Client: What surface of the target does this minibinder cover?

Consultant: The target is an ESAT-6-like protein from Clostridium, and the binder lays two helices along a long, mostly helical face of it. That face is lined with aromatic and aliphatic side chains, interspersed with glutamates and glutamines.

Client: Here is the target sequence: MALIKITPEELESLAGQFSQSSEESQQMVSRLGSGIAGVQQNWAGVSATKFFGEYQEWSKTMTGYVQLLQQISTELKQQAQKFREVDARG

And here is the starting binder: SSSSAGLSPEEQLIDALADAKKASIASFKKNKKTIKKAKVAVGGKSKSATAKEARLTKIEKMIQ

Folding the sequences together gives this model.
């Protein structure tokens, strides 16, 4: 009877999913930031104040999300490396 | 040039933020499933993975 363990490749695949989500989330924030820079001098009033406030709150939360996803990805890659070292030593 | 039937740049940004919020919620739901897979995959080291899952849930609630 054999113990079935996750492979380093499976751990790296999971880590890649978190890293990809982190990159996509950062791209959403950056794309909106670029669009905002394009209109900021020409947009004022109640609608502009509401929009910028909502963007700032969402962007702050997304920054924390991006960082958490990268931390998870790094931890999984480190675990994969540990498994590869065990396998290489036999 | 924009026609009177098209969206202004400001209206486009309002729509883009709404779409980004929806996409971020979808991303949170997807990654909650992925973190459960990762937790199983690392042999149930539950304290570290559970803490990260809890932080992800808090972040999701902050946006909703």
């Amino acid at each position: 009877m054999a113990l079935i363990k996750i492979t380093p490749e499976e751990l790296e695949s999971l880590a890649g999913q978190f890293s990809q989500s982190s990159e996509e989330s950062q791209q959403m924030v950056s794309r909106l930031g670029s669009g905002i820079a394009g209109v900021q001098q020409n947009w004022a009033g109640v609608s502009a104040t509401k929009f910028f406030g909502e963007y700032q709150e969402w962007s702050k939360t997304m920054t924390g999300y991006v960082q958490l996803l990268q931390q998870i990805s790094t931890e999984l890659k480190q675990q994969a490396q540990k498994f590869r070292e065990v396998d290489a030593r036999g | 040039s924009s026609s009177s039937a098209g969206l202004s740049p400001e209206e486009q940004l309002i729509d883009a933020l709404a779409d980004a919020k929806k996409a971020s919620i979808a991303s949170f739901k997807k990654n909650k499933k992925t973190i459960k897979k990762a937790k199983v995959a690392v042999g149930g080291k539950s304290k570290s993975a559970t803490a990260k899952e809890a932080r992800l849930t808090k972040i999701e609630k902050m946006i909703q």

What are the comparisons based on?

Consultant: Structures and binding outcomes alike are computed, not measured. Each mutant is made from the running best, initially the starting binder, and compared with it.

Client: Could you say whether A23E is a favourable mutation for binding?

Consultant: It is predicted to be neutral. Ala23, on the binder's first helix, rests against target Met28. Glutamate keeps that contact and adds no new partner.

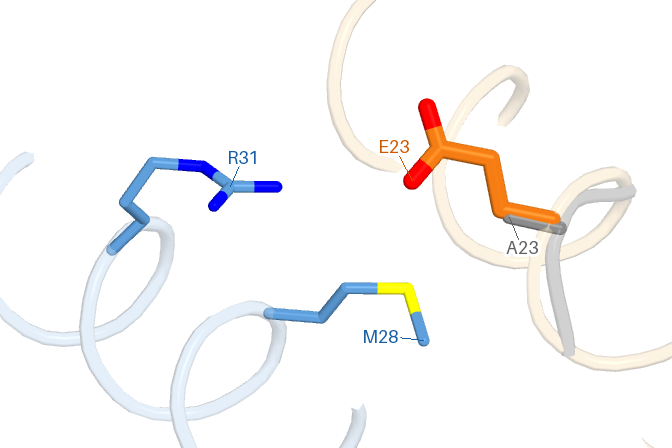
A23E beside target Met28 and Arg31, with the old side chain gray, the new one orange and target residues blue. The close-ups each come from a single predicted structure, whose polar contacts are dashed; the description keeps to bonds found in a majority of the models.

Client: Does E10M make the binder less effective?

Consultant: No, it is modelled as equally effective. Early in the first helix, either side chain lies against target Trp43, so a greasier one brings no evident benefit. The salt bridge from binder Lys21 to target Glu54 disappears without apparent cost.

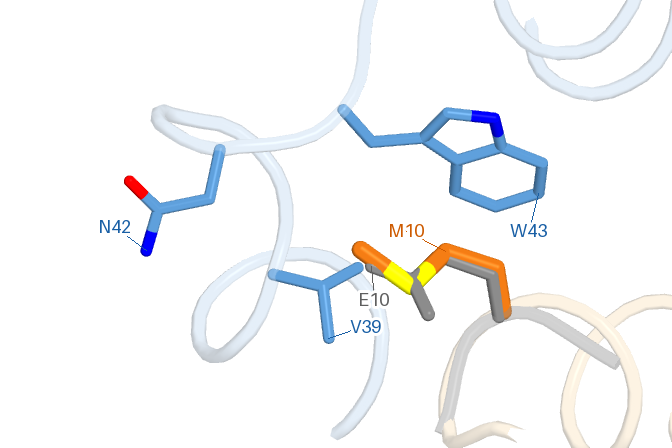
E10M near target Val39, Asn42 and Trp43.

Client: Would A41V be a stronger or a weaker candidate?

Consultant: Neither, by prediction. Toward the far end of the first helix, valine touches target Ile6 just as alanine does.

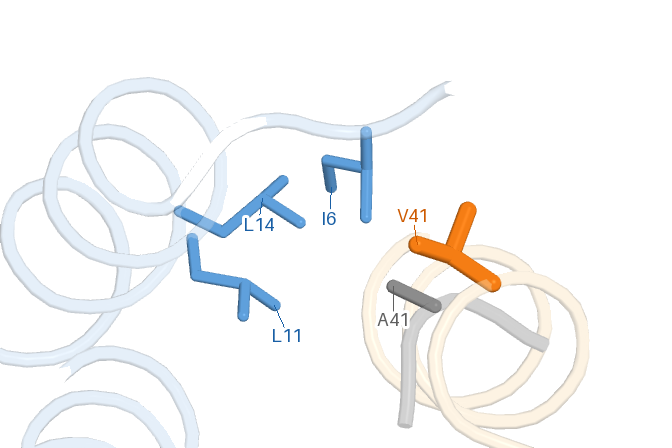
A41V with target Ile6, Leu11 and Leu14.

Client: Is T34M+S48H favourable?

Consultant: Its computed effect is neutral. In the first helix, methionine extends threonine's contact with target Phe18 to Leu14 and Gln17. In the second, histidine only grazes target Glu75, where serine makes a hydrogen bond. Gains and losses may cancel, or may all be unimportant.

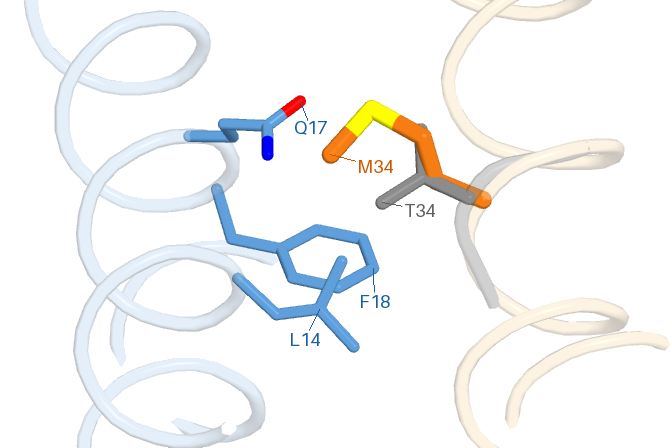
T34M against target Leu14, Gln17 and Phe18.

Client: Does A41F render the binder less effective?

Consultant: No, predicted binding holds level. The ring reaches target Leu14 as well as Ile6, while binder Lys21 loses its salt bridge. As with valine, extra bulk here seems tolerated but unrewarded.

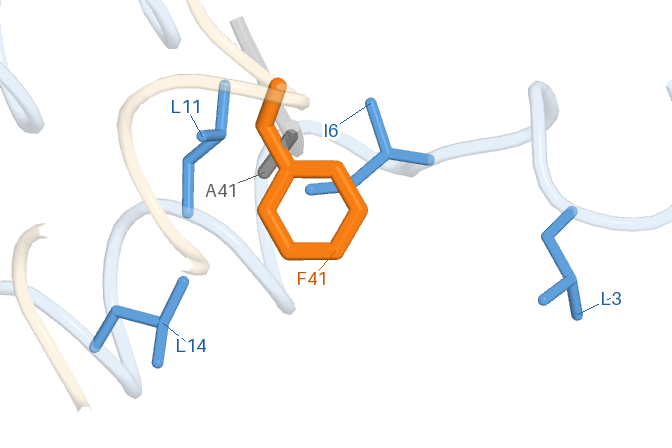
A41F among target Leu3, Ile6, Leu11 and Leu14.

Client: Would S48K+R55S be stronger or weaker?

Consultant: It looks equivalent in the predictions. Binder Ser48 hydrogen-bonds to target Glu75, and binder Arg55 bonds to target Gln71 while leaning on Leu68. Neither replacement holds a lasting contact, which suggests these second-helix polar links are dispensable.

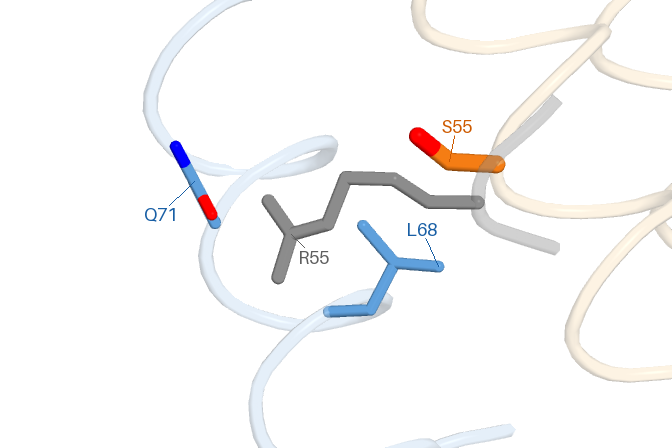
R55S opposite target Leu68 and Gln71.

Client: Is L13A+T34V a favourable change?

Consultant: It is predicted to be neither favourable nor harmful. Leu13, in the binder's first helix, touches target Gly35, Ile36, Val39 and Phe51, whereas alanine reaches only Ile36 and Phe51. Valine preserves threonine's contact with target Phe18.

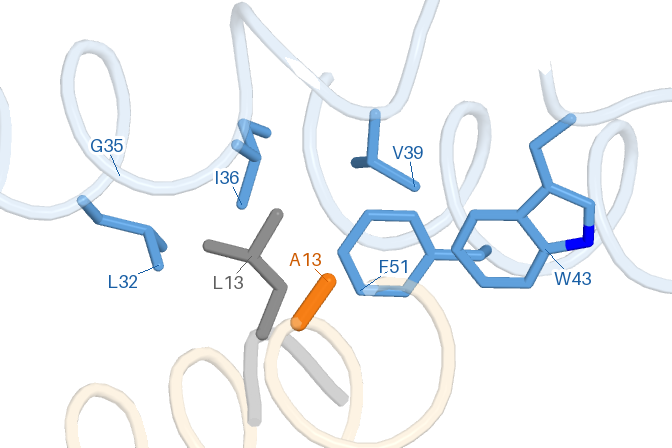
L13A facing target Gly35, Ile36, Val39 and Phe51.

Client: Does E10I+L17Y make the binder less effective?

Consultant: No, it is expected to bind equally well. Isoleucine touches target Val39 as well as Trp43. Tyrosine keeps leucine's place among target Leu32, Phe51, Glu54, Tyr55 and Trp58, adding a hydrogen bond to the Glu54 backbone. Contacts lost elsewhere, including binder Lys21's salt bridge, may offset those additions.

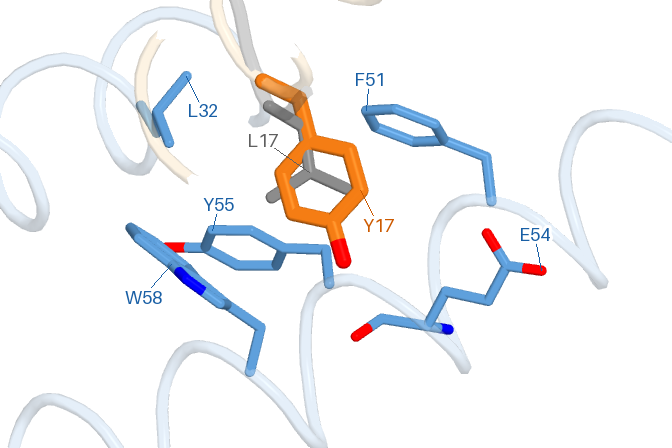
L17Y among target Leu32, Phe51, Glu54, Tyr55 and Trp58.

Client: Is I59V a stronger or a weaker candidate?

Consultant: Neither, as modelled. This second-helix position still reaches target Tyr65 with valine, so isoleucine's extra carbon appears unnecessary.

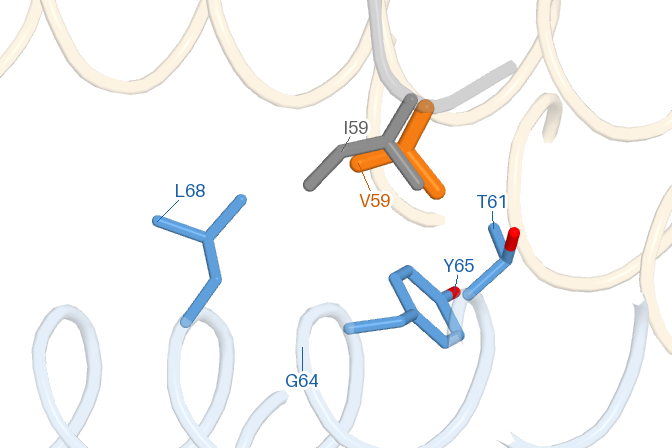
I59V near target Thr61, Gly64, Tyr65 and Leu68.

Client: Could you say whether A20F+K52Y is favourable?

Consultant: The prediction is neutral. In the first helix, phenylalanine keeps alanine's contact with target Trp58 and spreads onto Met28, Arg31 and Leu32. In the second, tyrosine stays against target Leu68 and Ile72 but swaps lysine's salt bridge with Glu75 for a hydrogen bond. Covering more surface does not automatically help.

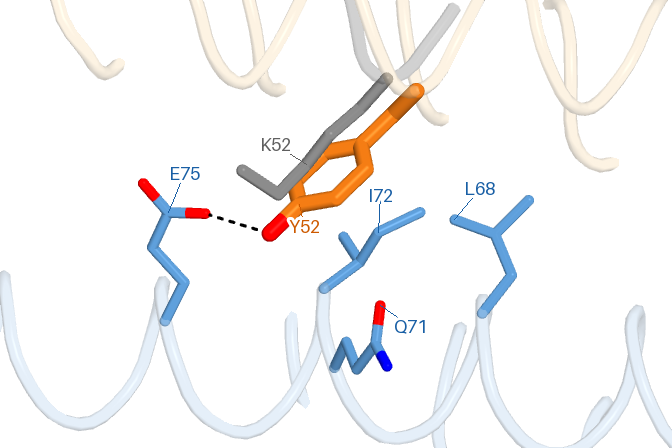
K52Y beside target Leu68, Gln71, Ile72 and Glu75.

Client: Does S27Y render the binder less effective?

Consultant: Yes, predicted binding is weaker. Midway along the first helix, binder Ser27 nestles against target Tyr65, hydrogen-bonding to it through both side chain and backbone. Tyrosine gives that up and engages target Glu24 and Met28 instead. The likely reading is that a large ring cannot fit where serine does, and its new contacts are poor compensation.

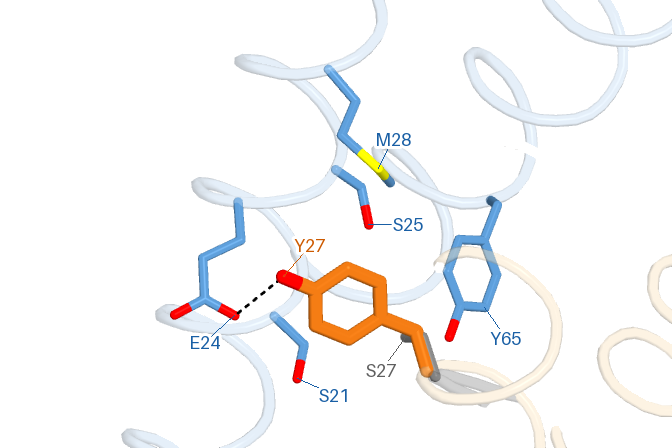
S27Y with target Glu24, Met28 and Tyr65.

Client: Would A20K be stronger or weaker?

Consultant: It is computed to be equivalent. Lysine keeps the contact with target Trp58 and adds Met28 and Leu32, presumably through its hydrocarbon stem, while binder Lys21 loses its salt bridge. The starting binder remains the running best.

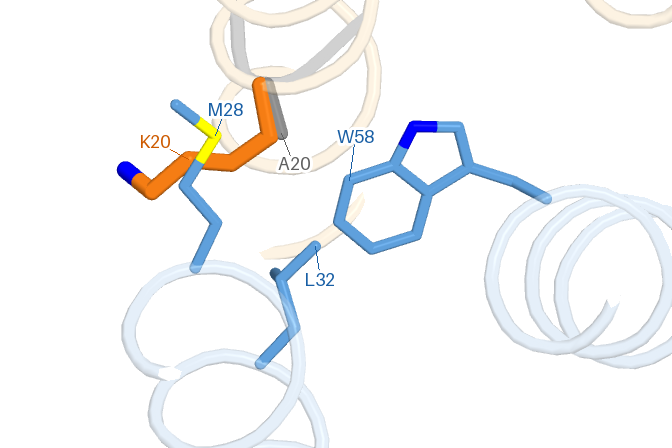
A20K against target Met28, Leu32 and Trp58.

Client: Is L13A favourable on its own?

Consultant: Yes, it is predicted to be favourable, and it becomes the running best. Alanine retains target Phe51 but lets go of Gly35, Ile36 and Val39, so the contacts do not explain the gain. Perhaps a smaller side chain lets the helix settle more comfortably. Since L13A+T34V is neutral, T34V may cancel the benefit.

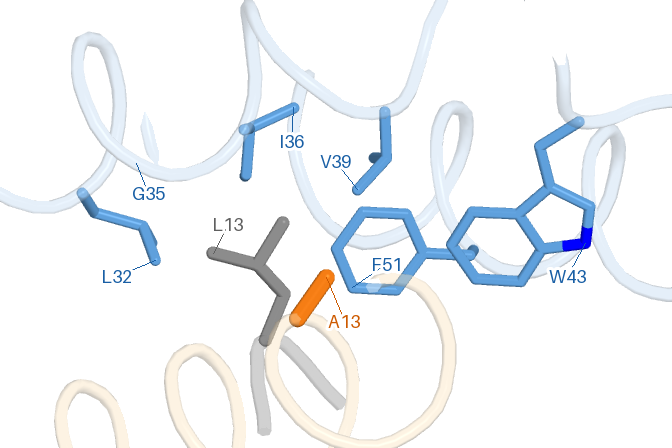
L13A near target Gly35, Ile36, Val39 and Phe51.

Client: With L13A carried forward, does V42Q make the binder less effective?

Consultant: No, it is modelled as more effective, and this mutant is now the running best. At the end of the first helix, valine only brushes target Ile6, Leu11, Leu76 and Gln79. Glutamine settles against Leu76 and Gln79 and hydrogen-bonds to the latter. Its longer reach plausibly closes a gap.

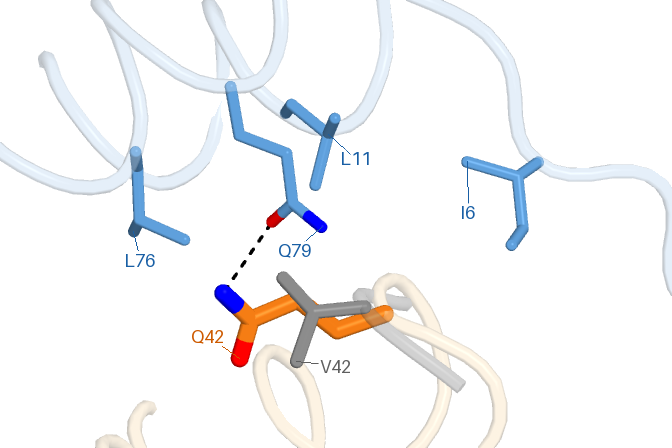
V42Q with target Ile6, Leu11, Leu76 and Gln79.

Client: Would adding L17I give a stronger or a weaker candidate?

Consultant: Neither, the predictions suggest. Both isomers touch target Phe51, Glu54 and Tyr55, and isoleucine trades Trp58 for Leu32. This largely aromatic patch seems to accept several hydrophobic shapes.

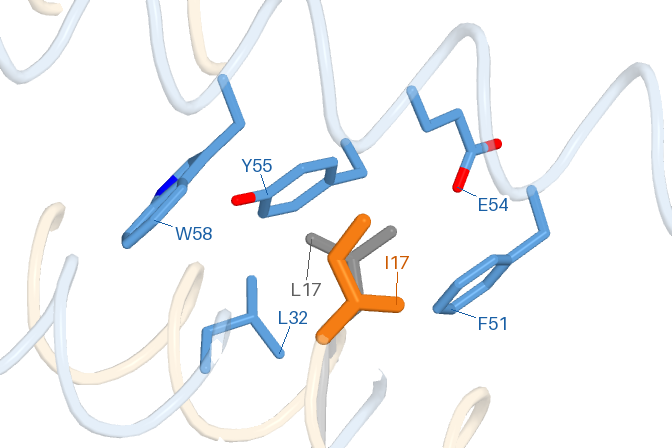
L17I among target Leu32, Phe51, Glu54, Tyr55 and Trp58.

Client: Is N31S+Q42M favourable?

Consultant: It is neutral, as computed. Asn31, in the binder's first helix, touches target Phe18 and Leu69 and hydrogen-bonds to Ser21 and Tyr65, of which serine keeps only Tyr65. Methionine lies along target Glu75, Leu76 and Gln79 without glutamine's hydrogen bond, hinting that reach matters more there than polarity.

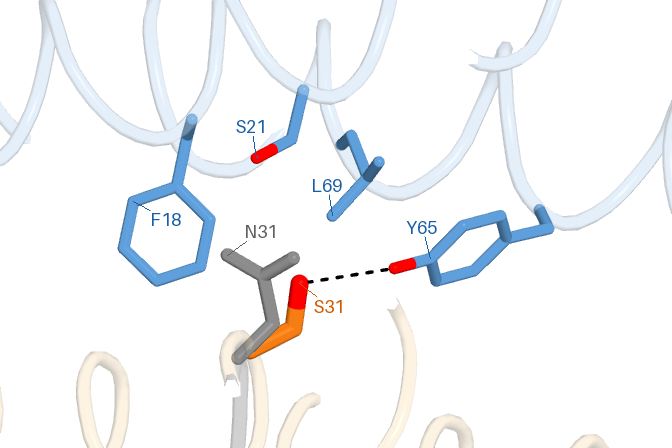
N31S beside target Phe18, Ser21, Tyr65 and Leu69.

Client: Does E10L+N31V leave the binder less effective?

Consultant: No, its expected binding is about the same. Leucine stays on target Trp43 but loses Val39. Valine keeps target Phe18 and Leu69 while giving up asparagine's hydrogen bonds, so those bonds appear not to be essential.

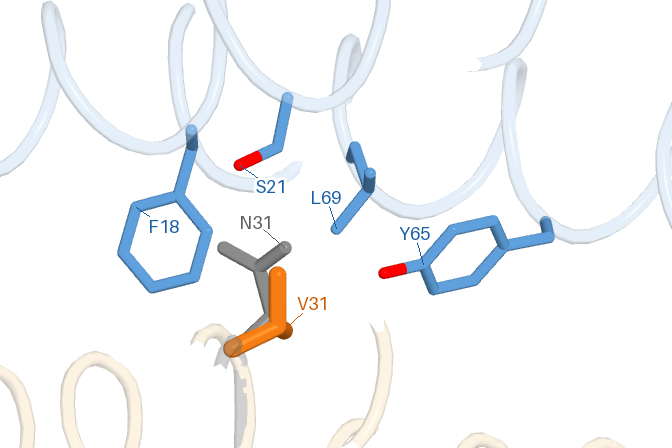
N31V near target Phe18, Ser21, Tyr65 and Leu69.

Client: Would Q42V+R55K be stronger or weaker?

Consultant: Weaker, by prediction, so the running best stands. Valine still touches target Gln79 but loses the hydrogen bond and the contact with Leu76. Lysine stays on target Leu68 without arginine's bond to Gln71. Q42V is the likelier cause, because it undoes a favourable mutation and S48K+R55S tolerates losing the arginine, but R55K may contribute.

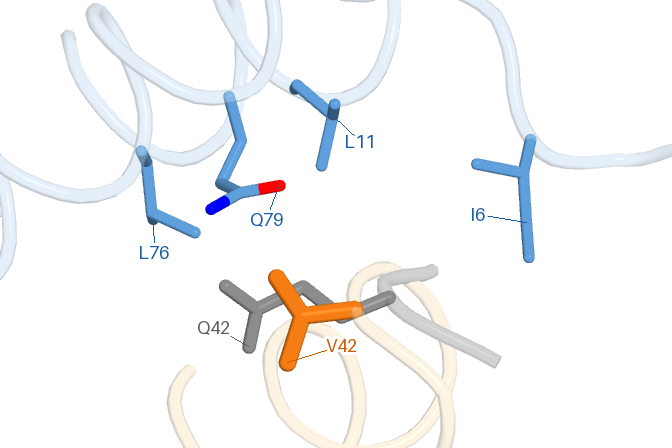
Q42V with target Ile6, Leu11, Leu76 and Gln79.

Client: Could you say whether F28I+A49L is favourable?

Consultant: Yes, predicted binding improves, making this the running best. In the first helix, isoleucine keeps phenylalanine's packing and backbone hydrogen bond with target Tyr65 but leaves Met62. In the second, binder Ala49 has no stable partner, whereas leucine reaches target Glu75 and Leu76, although binder Gln42 slips off the latter. Filling that space could explain the gain, but neither mutation appears alone, so the credit belongs to the pair.

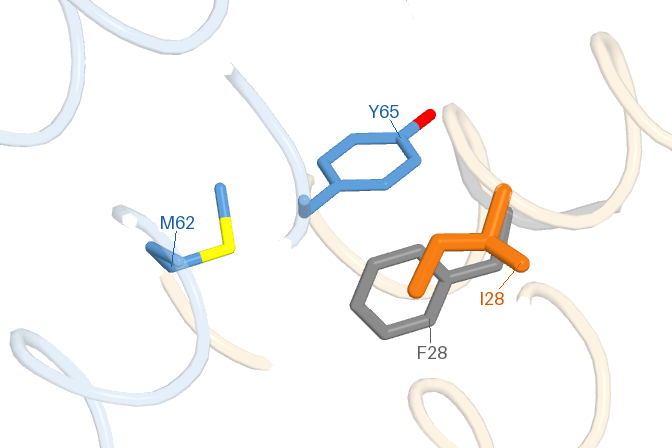
F28I beside target Met62 and Tyr65.

Client: Which design is best overall?

Consultant: L13A+F28I+V42Q+A49L, which is predicted to bind far better than the start and has a confidently modelled interface. Its sequence is: SSSSAGLSPEEQAIDALADAKKASIASIKKNKKTIKKAKVAQGGKSKSLTAKEARLTKIEKMIQ

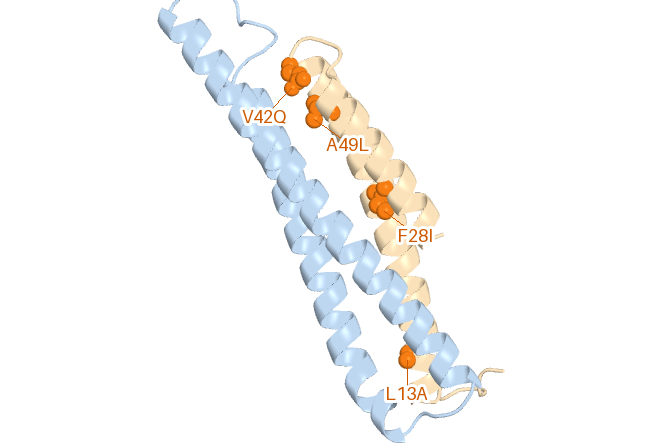
The whole final complex, with the target pale blue, the binder pale orange and side chains that differ from the start as orange spheres.

Client: What does this target want from a binder?

Consultant: The predictions favour a long hydrophobic seam organised around target Tyr65. Binder Ser27, Ile28, Asn31, Leu56 and Ile59 surround that ring, and position 27 seems to need a small side chain that can hydrogen-bond. To one side, binder Ile14, Leu17 and Ile63 cover the target's Trp43, Phe51 and Trp58 region, with leucine, isoleucine or tyrosine acceptable at 17. To the other, binder Thr34 and Ile35 cover target Phe18.

They also favour a small alanine at binder position 13, a long side chain such as glutamine at 42 to reach target Gln79, and isoleucine at 28 together with leucine at 49, the latter lying against target Glu75 and Leu76.

They argue against a bulky ring at binder position 27 and a short, branched valine at 42. Extra bulk at 20 or 41, or a greasier residue at 10, brings no predicted gain, and the polar links from binder Lys21, Ser48 and Arg55 appear negotiable.